Designing a minibinder against a Luteimonas TonB C-terminal domain

The binder covers a surface of strands and connecting loops on a TonB C-terminal domain-containing protein from Luteimonas. This surface mixes nonpolar side chains with charged ones and exposed backbone. The binder is a helical protein of 67 residues.

Target sequence: MNACRSLASGLVIAALAGCASTERAVGKRMILPPSAARMTLEDRQAFLMAVPIEAPLPTYPQDDARGDGMTEVCVEFIVGEQGAVTEATPAYGVDSCAAQPHPAFVAAAVDAVRRWTFFGAAVCEFPEGVERTADCSGEDVVVRPVAIRLMYAFSFERRGGKARVGARPSDD

Starting binder: DLLEIVLEMIGKDPDNYLKILKELEEKYGLSPTKAYYLVHIAYTEYYLKNFDEEEKEFYLNYKKYFA

Co-folded model of the target and the binder:
Amino acid sequence: MNACRSLASGLVIAALAGCASTERAVGKRMILPPSAARMTLEDRQAFLMAVPIEAPLPTYPQDDARGDGMTEVCVEFIVGEQGAVTEATPAYGVDSCAAQPHPAFVAAAVDAVRRWTFFGAAVCEFPEGVERTADCSGEDVVVRPVAIRLMYAFSFERRGGKARVGARPSDD
Amino acid sequence: DLLEIVLEMIGKDPDNYLKILKELEEKYGLSPTKAYYLVHIAYTEYYLKNFDEEEKEFYLNYKKYFA
């Protein structure tokens, strides 16, 4: 059977020839980087978290010979002071991250992260006499952009006849 | 209200926050600090509206890591 015949609807039209549909899904979730140092803020400081602007999922690799299942590939990176992603590197064997993921998944995840953009993180400073707020509102607040380290876990799942879109594996 | 205006600008061109900052300073007369803060709030609200519940929870908990 050299020709794979796609069926518009197996429930409406009788199946002509068996060609199992393979379903592929990619998801993402933030995780705490194991190497992240806890930032200690002074009493007159507050933190504004970096926010993704464009963060599309990796493309599922076409040459996947690993069969059905799910794997998580983790990428650690720096969001610079102006929101650009730098130092994107894979992380192995921490949290739910696969210890030995197939290189194609690693390449897909790193390539996606390198193209991401963020509105960068910042530390807000409240000079003496300035009202402190949690959200850095105020006339005389000083906002100082800072680089931060983030990590994402990407789930790559393949099912030989059942779709599953994994944005985040269960950690219950 | 300026927040809603910024949210509409983001919806049209989410990749161009530097242009939004410049417009807030030049057209609406905001200081650089106020423009930065307003854009930061707007992007946070825009992105959180598109997160599923698990992503929202992690994002909010990550902010507590620095508190």

All structures and binding changes here come from computation, with nothing measured in the lab. Each mutant is made from the best design so far and compared with it, and every replacement is in the binder.

1. What do Y37R, in helix 3, and A67Q, at the C terminus, do together? Prediction: The mutant is a better predicted binder, and both replacements are carried forward. Arg37 lies against target Cys136 and Ser137, as the tyrosine did. Where Ala67 had no lasting contact, Gln67 meets target Arg38 and forms a backbone-to-backbone hydrogen bond with target Met39. Elsewhere, binder Thr33 gains a contact and Tyr62 loses a hydrogen bond. Anchoring the tail may help, but neither replacement can be credited alone.

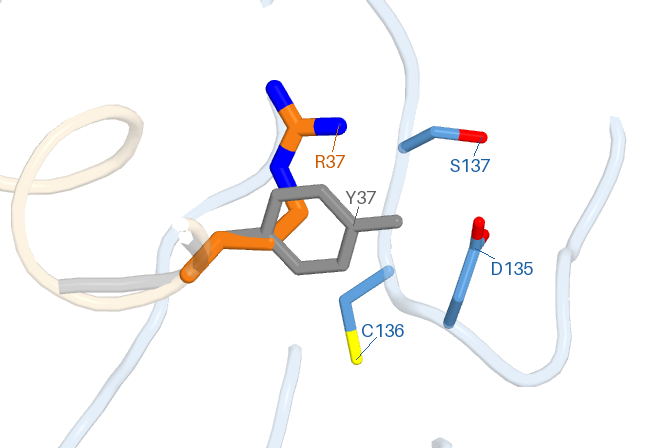
Y37R beside target Asp135, Cys136 and Ser137, with the old side chain gray, the new one orange and target residues blue. Dashes in these pictures mark polar contacts in a single prediction; some don't hold up in repeat predictions, and the text doesn't count them.

2. How does F66M, in helix 5, fare? Prediction: It gives a poorer predicted binder and is dropped. Met66 touches the same target residues as Phe66: Met39, Leu41 and Phe47. The partners alone therefore do not explain the loss, though a flat, rigid ring may fill this nonpolar site better than a flexible chain.

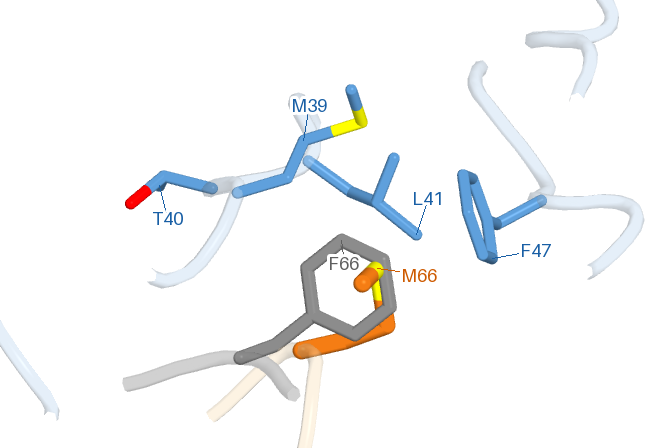
F66M with target Met39, Thr40, Leu41 and Phe47.

3. What happens when L18N, in helix 2, is paired with F66D? Prediction: This is a poorer predicted binder, and the pair is discarded. Binder Leu18 only grazed target Gln82, whereas Phe66 rested against target Met39, Leu41 and Phe47. The mutant cannot be placed reliably, so its contacts are unknown. A carboxylate among nonpolar groups is a plausible cost, although L18N may contribute.

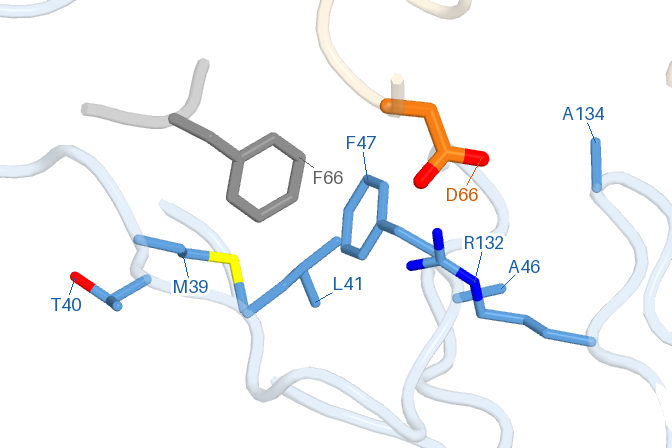
F66D overlaid on the earlier design's pose, with target residues including Met39, Leu41 and Phe47.

4. What follows from Y43D in helix 3 and K64V in helix 5? Prediction: The result is a far poorer predicted binder, so neither stays. Tyr43 covered target Val51, Ile53 and Phe119, and Lys64 touched target Leu32. Again, the modelled position is too uncertain to show new contacts. A short, charged aspartate seems ill suited to the nonpolar patch under Tyr43, but its effect cannot be separated from that of K64V.

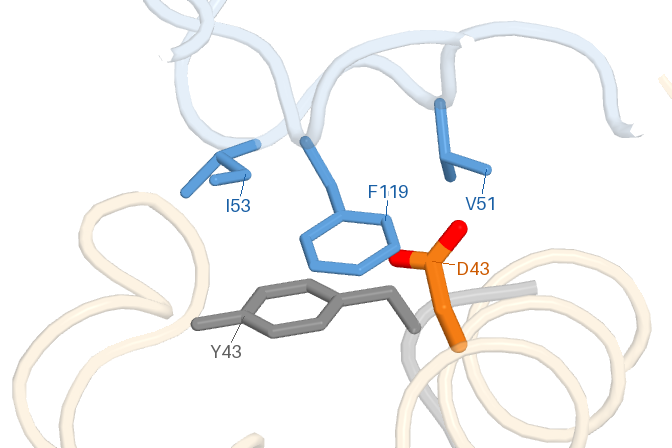
Y43D overlaid on the earlier design's pose, with target Val51, Ile53 and Phe119.

5. What does T33S, which removes a methyl group in helix 3, do? Prediction: It makes a far better predicted binder, now the best design so far. Thr33 touched target Val143 and hydrogen-bonded to the backbone of target Val141. Ser33 lies against target Val142 and Val143, and bonds to the Val143 backbone instead. The gain may come from how the hydroxyl meets this strand, rather than from smaller size as such.

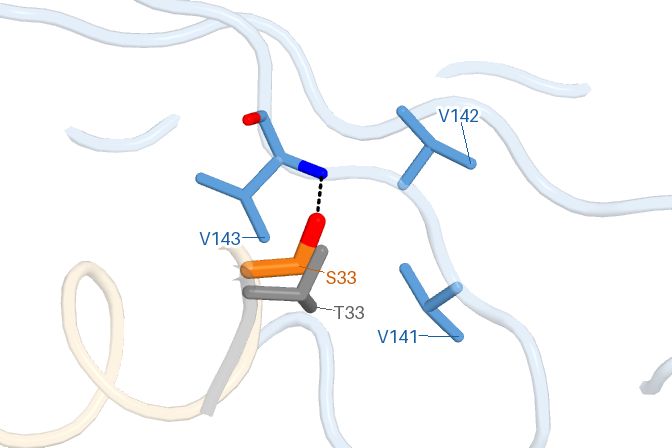
T33S with target Val141, Val142 and Val143.

6. How does the design respond to L21V in helix 2? Prediction: A far poorer predicted binder results, and Leu21 is retained. The leucine only brushed target Phe119, and valine makes no persistent target contact, while binder Tyr17 and Leu18 gain contacts. These changes hardly explain so large a loss. Valine is less favorable in helices and might disturb the binder's own fold.

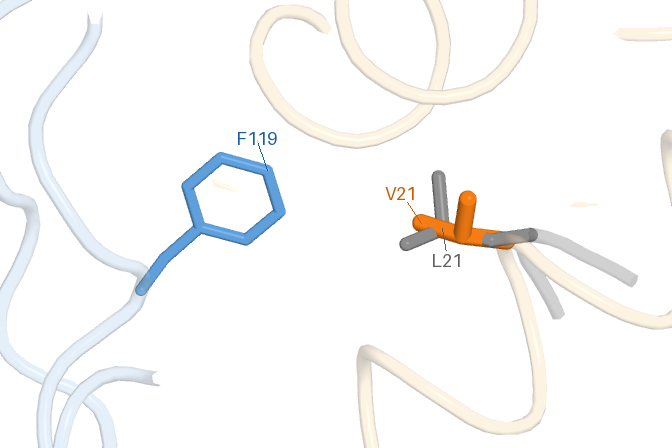
L21V with target Phe119.

7. What is the effect of E54D in helix 4? Prediction: The mutant is about as good a predicted binder as its parent and is not adopted. Neither acidic side chain holds a contact with the target, which fits the outcome. Binder Gln67 loses its contacts with target Ser35, Arg38 and Met39, suggesting that the tail is not essential here.

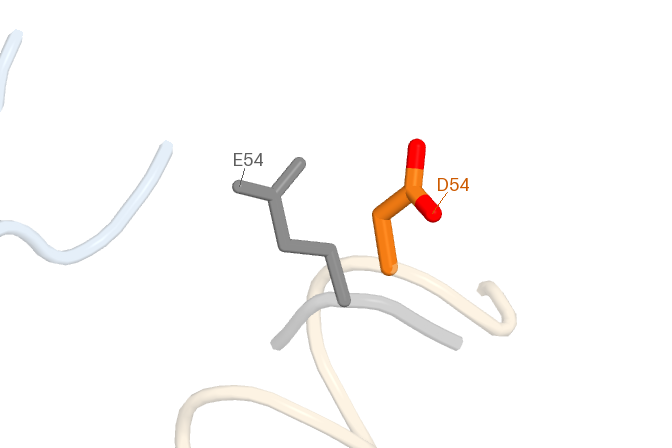
E54D, with no target residue near enough to be drawn.

8. What comes of combining V39Y, in helix 3, with F66L? Prediction: Together they give a far poorer predicted binder and are set aside. Tyr39 touches target Phe119, as valine did. Leu66 keeps target Leu41 and Phe47 but loses target Met39. Binder Tyr43 also parts from target Phe119, and Tyr47 from target Ile53. The bulkier Tyr39 may displace helix 3, leucine may underfill its site, or both.

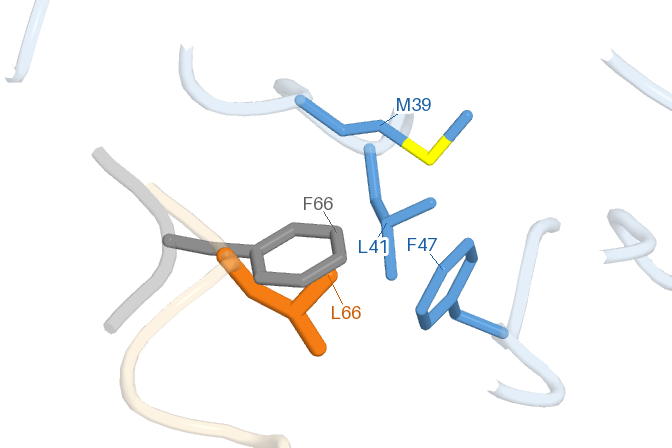
F66L with target Met39, Leu41 and Phe47.

9. How do V39A, T44V and Y47L, all in helix 3, perform? Prediction: This mutant is a better predicted binder, and all three are kept. Ala39 still touches target Phe119, and Val44, like the threonine, only grazes target Val51. Tyr47 met target Ile53, while Leu47 meets target Val51 and Pro52. Salt bridges form from binder Lys34 to target Glu139 and from binder Glu55 to target Lys28, though Gln67 lets go. Smaller side chains may let the helix settle better, but their individual shares are unclear here.

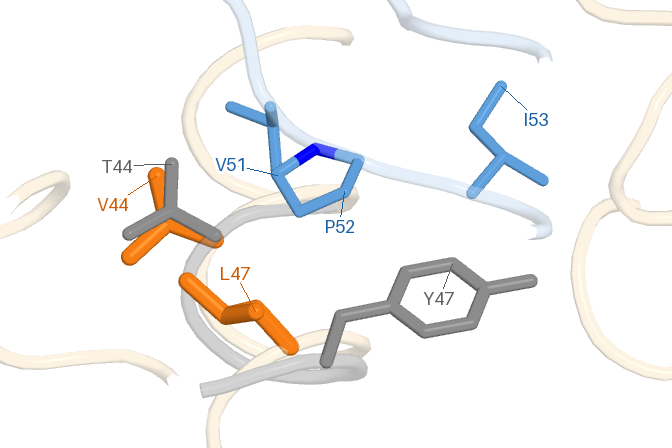
Y47L and T44V with target Val51, Pro52 and Ile53.

10. What happens if S33T restores threonine in this newer design? Prediction: It is neither a better nor a poorer predicted binder, and serine stays. Thr33 loses the contact with target Val142, but now hydrogen-bonds to the backbone of both target Val141 and Val143. Unlike the earlier threonine, it shares serine's bond to Val143, so that bond may matter more than which residue supplies it.

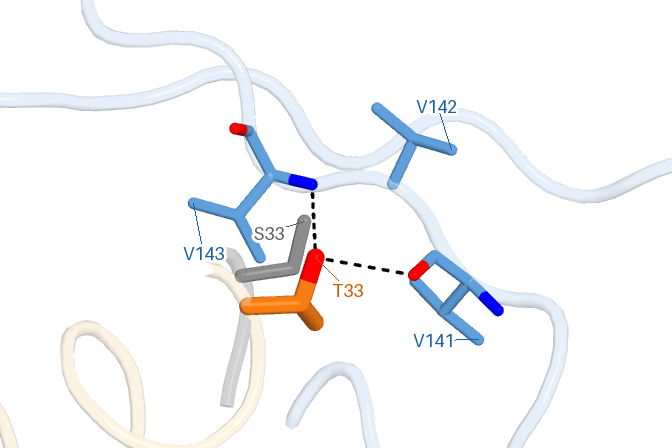
S33T with target Val141, Val142 and Val143.

11. What do A39P in helix 3 and Y65I and F66M in helix 5 produce? Prediction: They yield a far poorer predicted binder, and none is kept. Tyr65 lay among target Leu32, Pro33, Arg38, Met49, Ile148 and Arg149, with hydrogen bonds to Arg38 and the Arg149 backbone. Ile65 maintains none of this. Met66 loses target Thr40 and Leu41, and the salt bridge from binder Lys34 breaks. Pro39 still touches target Phe119, but proline tends to disrupt helices. Any of the three could contribute.

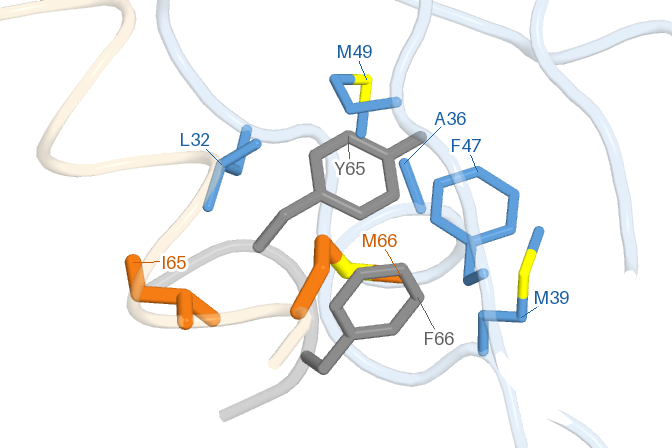
Y65I and F66M, with the old binder overlaid on the new pose and target Leu32, Ala36, Met39, Phe47 and Met49 drawn.

12. How does Y17F, in helix 2, fare alongside E54S? Prediction: The two leave predicted binding about unchanged and are not carried forward. Phe17 gives up the tyrosine's hydrogen bonds to the backbone of target Gln82 and Gly83, but still lies against target Gln82 and Phe119 and adds Ile53. Ser54 only skims target Lys28 and Arg168, where glutamate had no stable contact. The hydroxyl at position 17 appears dispensable, unless the other changes offset its loss.

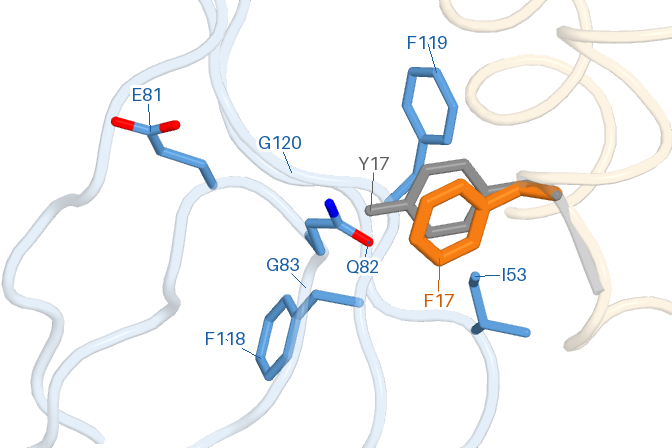
Y17F with target residues including Ile53, Gln82, Gly83 and Phe119.

13. What does L47Y do by itself? Prediction: Returning to tyrosine gives a poorer predicted binder, so leucine remains. Leu47 touches target Val51 and Pro52, whereas Tyr47 touches target Val51 and Ile53. A compact aliphatic side chain may suit this nonpolar stretch better than a long phenol. This suggests that Y47L contributed to the gain in mutant 9.

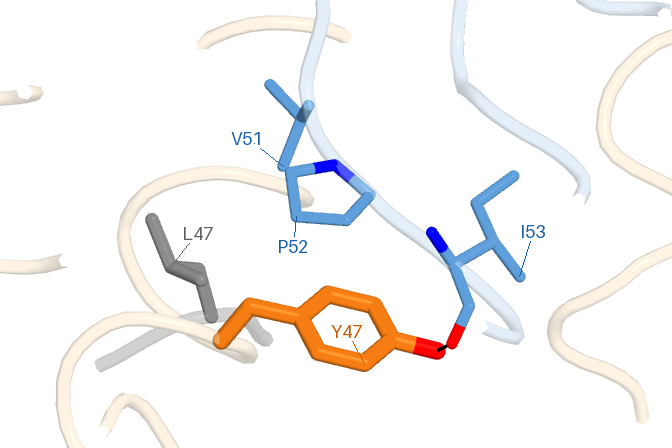
L47Y with target Val51, Pro52 and Ile53.

14. What about Y17V? Prediction: The mutant is a poorer predicted binder and is not pursued. Val17 meets target Ile53 and Phe119, but loses the tyrosine's contact with target Gln82 and its hydrogen bonds. Binder Asp15 loses a hydrogen bond to target Thr117, and the salt bridges from binder Lys34 and Glu55 disappear. Since phenylalanine was tolerated, the ring's size and reach probably matter more than the hydroxyl.

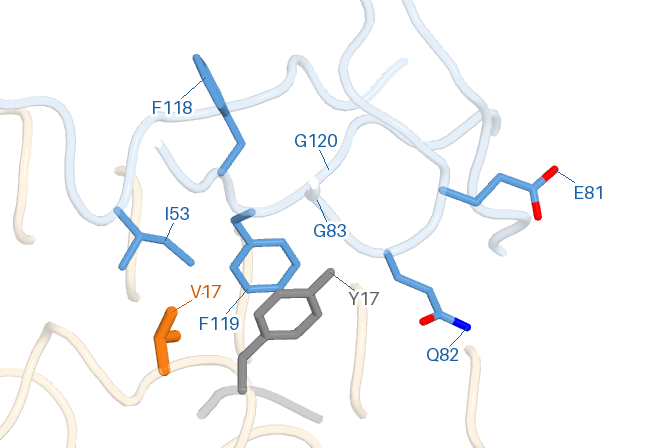
Y17V with target residues including Ile53, Gln82, Gly83 and Phe119.

15. How does Y59I, in helix 4, change things? Prediction: It produces a better predicted binder, which becomes the best design so far. Tyr59 touched target Met30, Pro52 and Phe118 and hydrogen-bonded to target Tyr152, while Ile59 meets just target Val51. Nearby, binder Phe51 gains that same valine as Tyr43 and Leu47 leave it, and binder Asp52 forms a salt bridge with target Lys28. Removing the ring may let its neighbors fit better, outweighing the lost contacts.

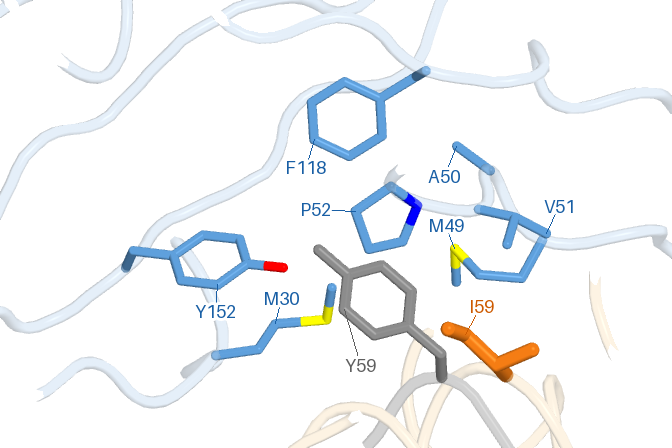
Y59I with target residues including Met30, Val51, Pro52, Phe118 and Tyr152.

16. What is the outcome of Y65W? Prediction: Tryptophan makes a poorer predicted binder, and tyrosine is kept. Trp65 retains target Pro33, Met49 and Ile148 and adds Met30, Leu32 and Leu150. However, it lacks Tyr65's hydrogen bonds to target Arg38 and the Arg149 backbone, and binder Asp52 loses its salt bridge. Extra nonpolar surface apparently cannot make up for these polar links.

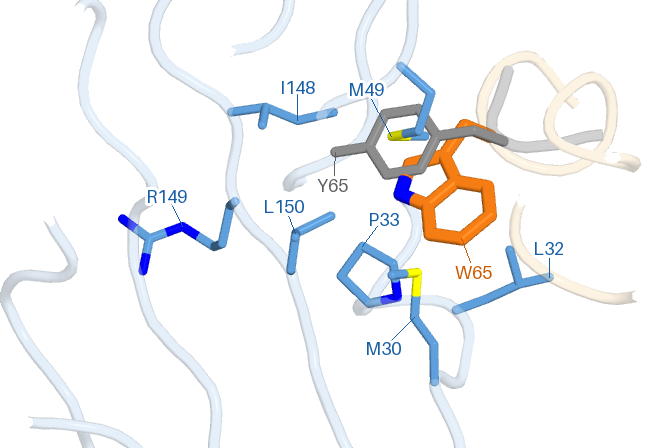
Y65W with target residues including Pro33, Met49, Ile148 and Arg149.

17. What happens with E54M and E55Q in helix 4? Prediction: The pair makes a poorer predicted binder and is dropped. Binder Glu54 by now touches target Arg29 and Met30, and methionine keeps only Arg29. Glu55 formed a salt bridge with target Lys28, touched target Met30 and hydrogen-bonded to target Tyr152. Gln55 merely brushes Lys28, and binder Asp52 loses its bridge too. Removing negative charge beside this basic strand is a likely cause, though neither replacement is tested alone.

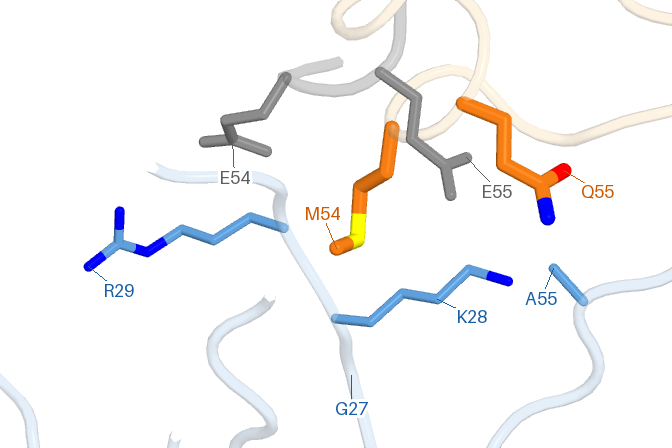
E55Q and E54M, with the old binder overlaid on the new pose and target Gly27, Lys28, Arg29 and Ala55 drawn.

18. How does L47Y fare with Ile59 present? Prediction: Once more it is a poorer predicted binder, and leucine stays. Leu47 meets target Ile53, while Tyr47 meets target Val51 and Pro52. Binder Ile59 loses target Val51, binder Glu54 loses target Met30, and binder Asp52 loses its salt bridge. Tyrosine trails leucine with either set of partners, pointing to its bulk or shape rather than one missing contact.

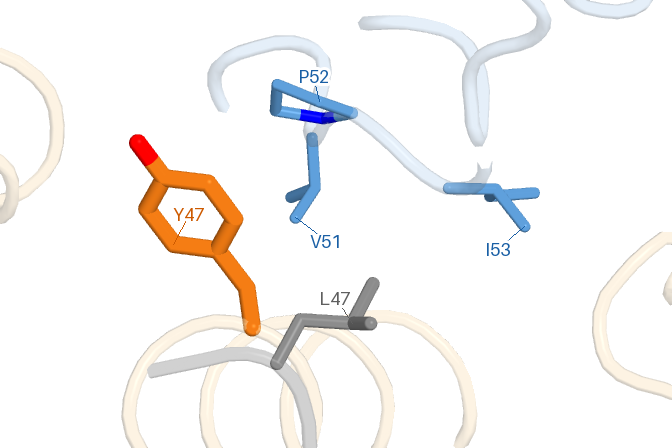
L47Y with target Val51, Pro52 and Ile53.

The best design overall is mutant 15, carrying T33S, Y37R, V39A, T44V, Y47L, Y59I and A67Q. It is a far better predicted binder than the start, and its interface is modelled with confidence.

Final binder: DLLEIVLEMIGKDPDNYLKILKELEEKYGLSPSKAYRLAHIAYVEYLLKNFDEEEKEFILNYKKYFQ

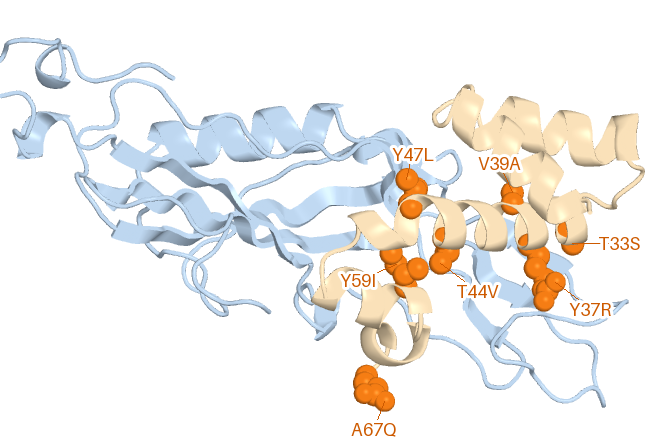
The final complex, with the target pale blue, the binder pale orange and side chains that differ from the start as orange spheres.

On this target, the predictions favor nonpolar cover for Val51, Ile53 and Phe119. The binder supplies it with an aromatic ring at 17, Tyr43 and the never-varied Tyr36 and His40, alongside the smaller Ala39, Leu47 and Ile59. In helix 5, they favor phenylalanine at 66 against target Met39, Leu41 and Phe47, and tyrosine at 65, which also hydrogen-bonds to the target backbone.

Around these patches, the favored design has a small hydroxyl side chain at 33 bonding to the backbone of target Val143. Binder Asp52 and Glu55 pair with target Lys28, while binder Lys34 and Arg37 pair with target Glu139 and Asp135.

The predictions argue against valine at 17 or 21, tyrosine at 47 or 59, tryptophan at 65 and methionine at 66. Less certainly, because these came in combinations, they also argue against aspartate at 43 or 66, tyrosine or proline at 39, isoleucine at 65, leucine at 66, and removing the charges at 54 and 55 together.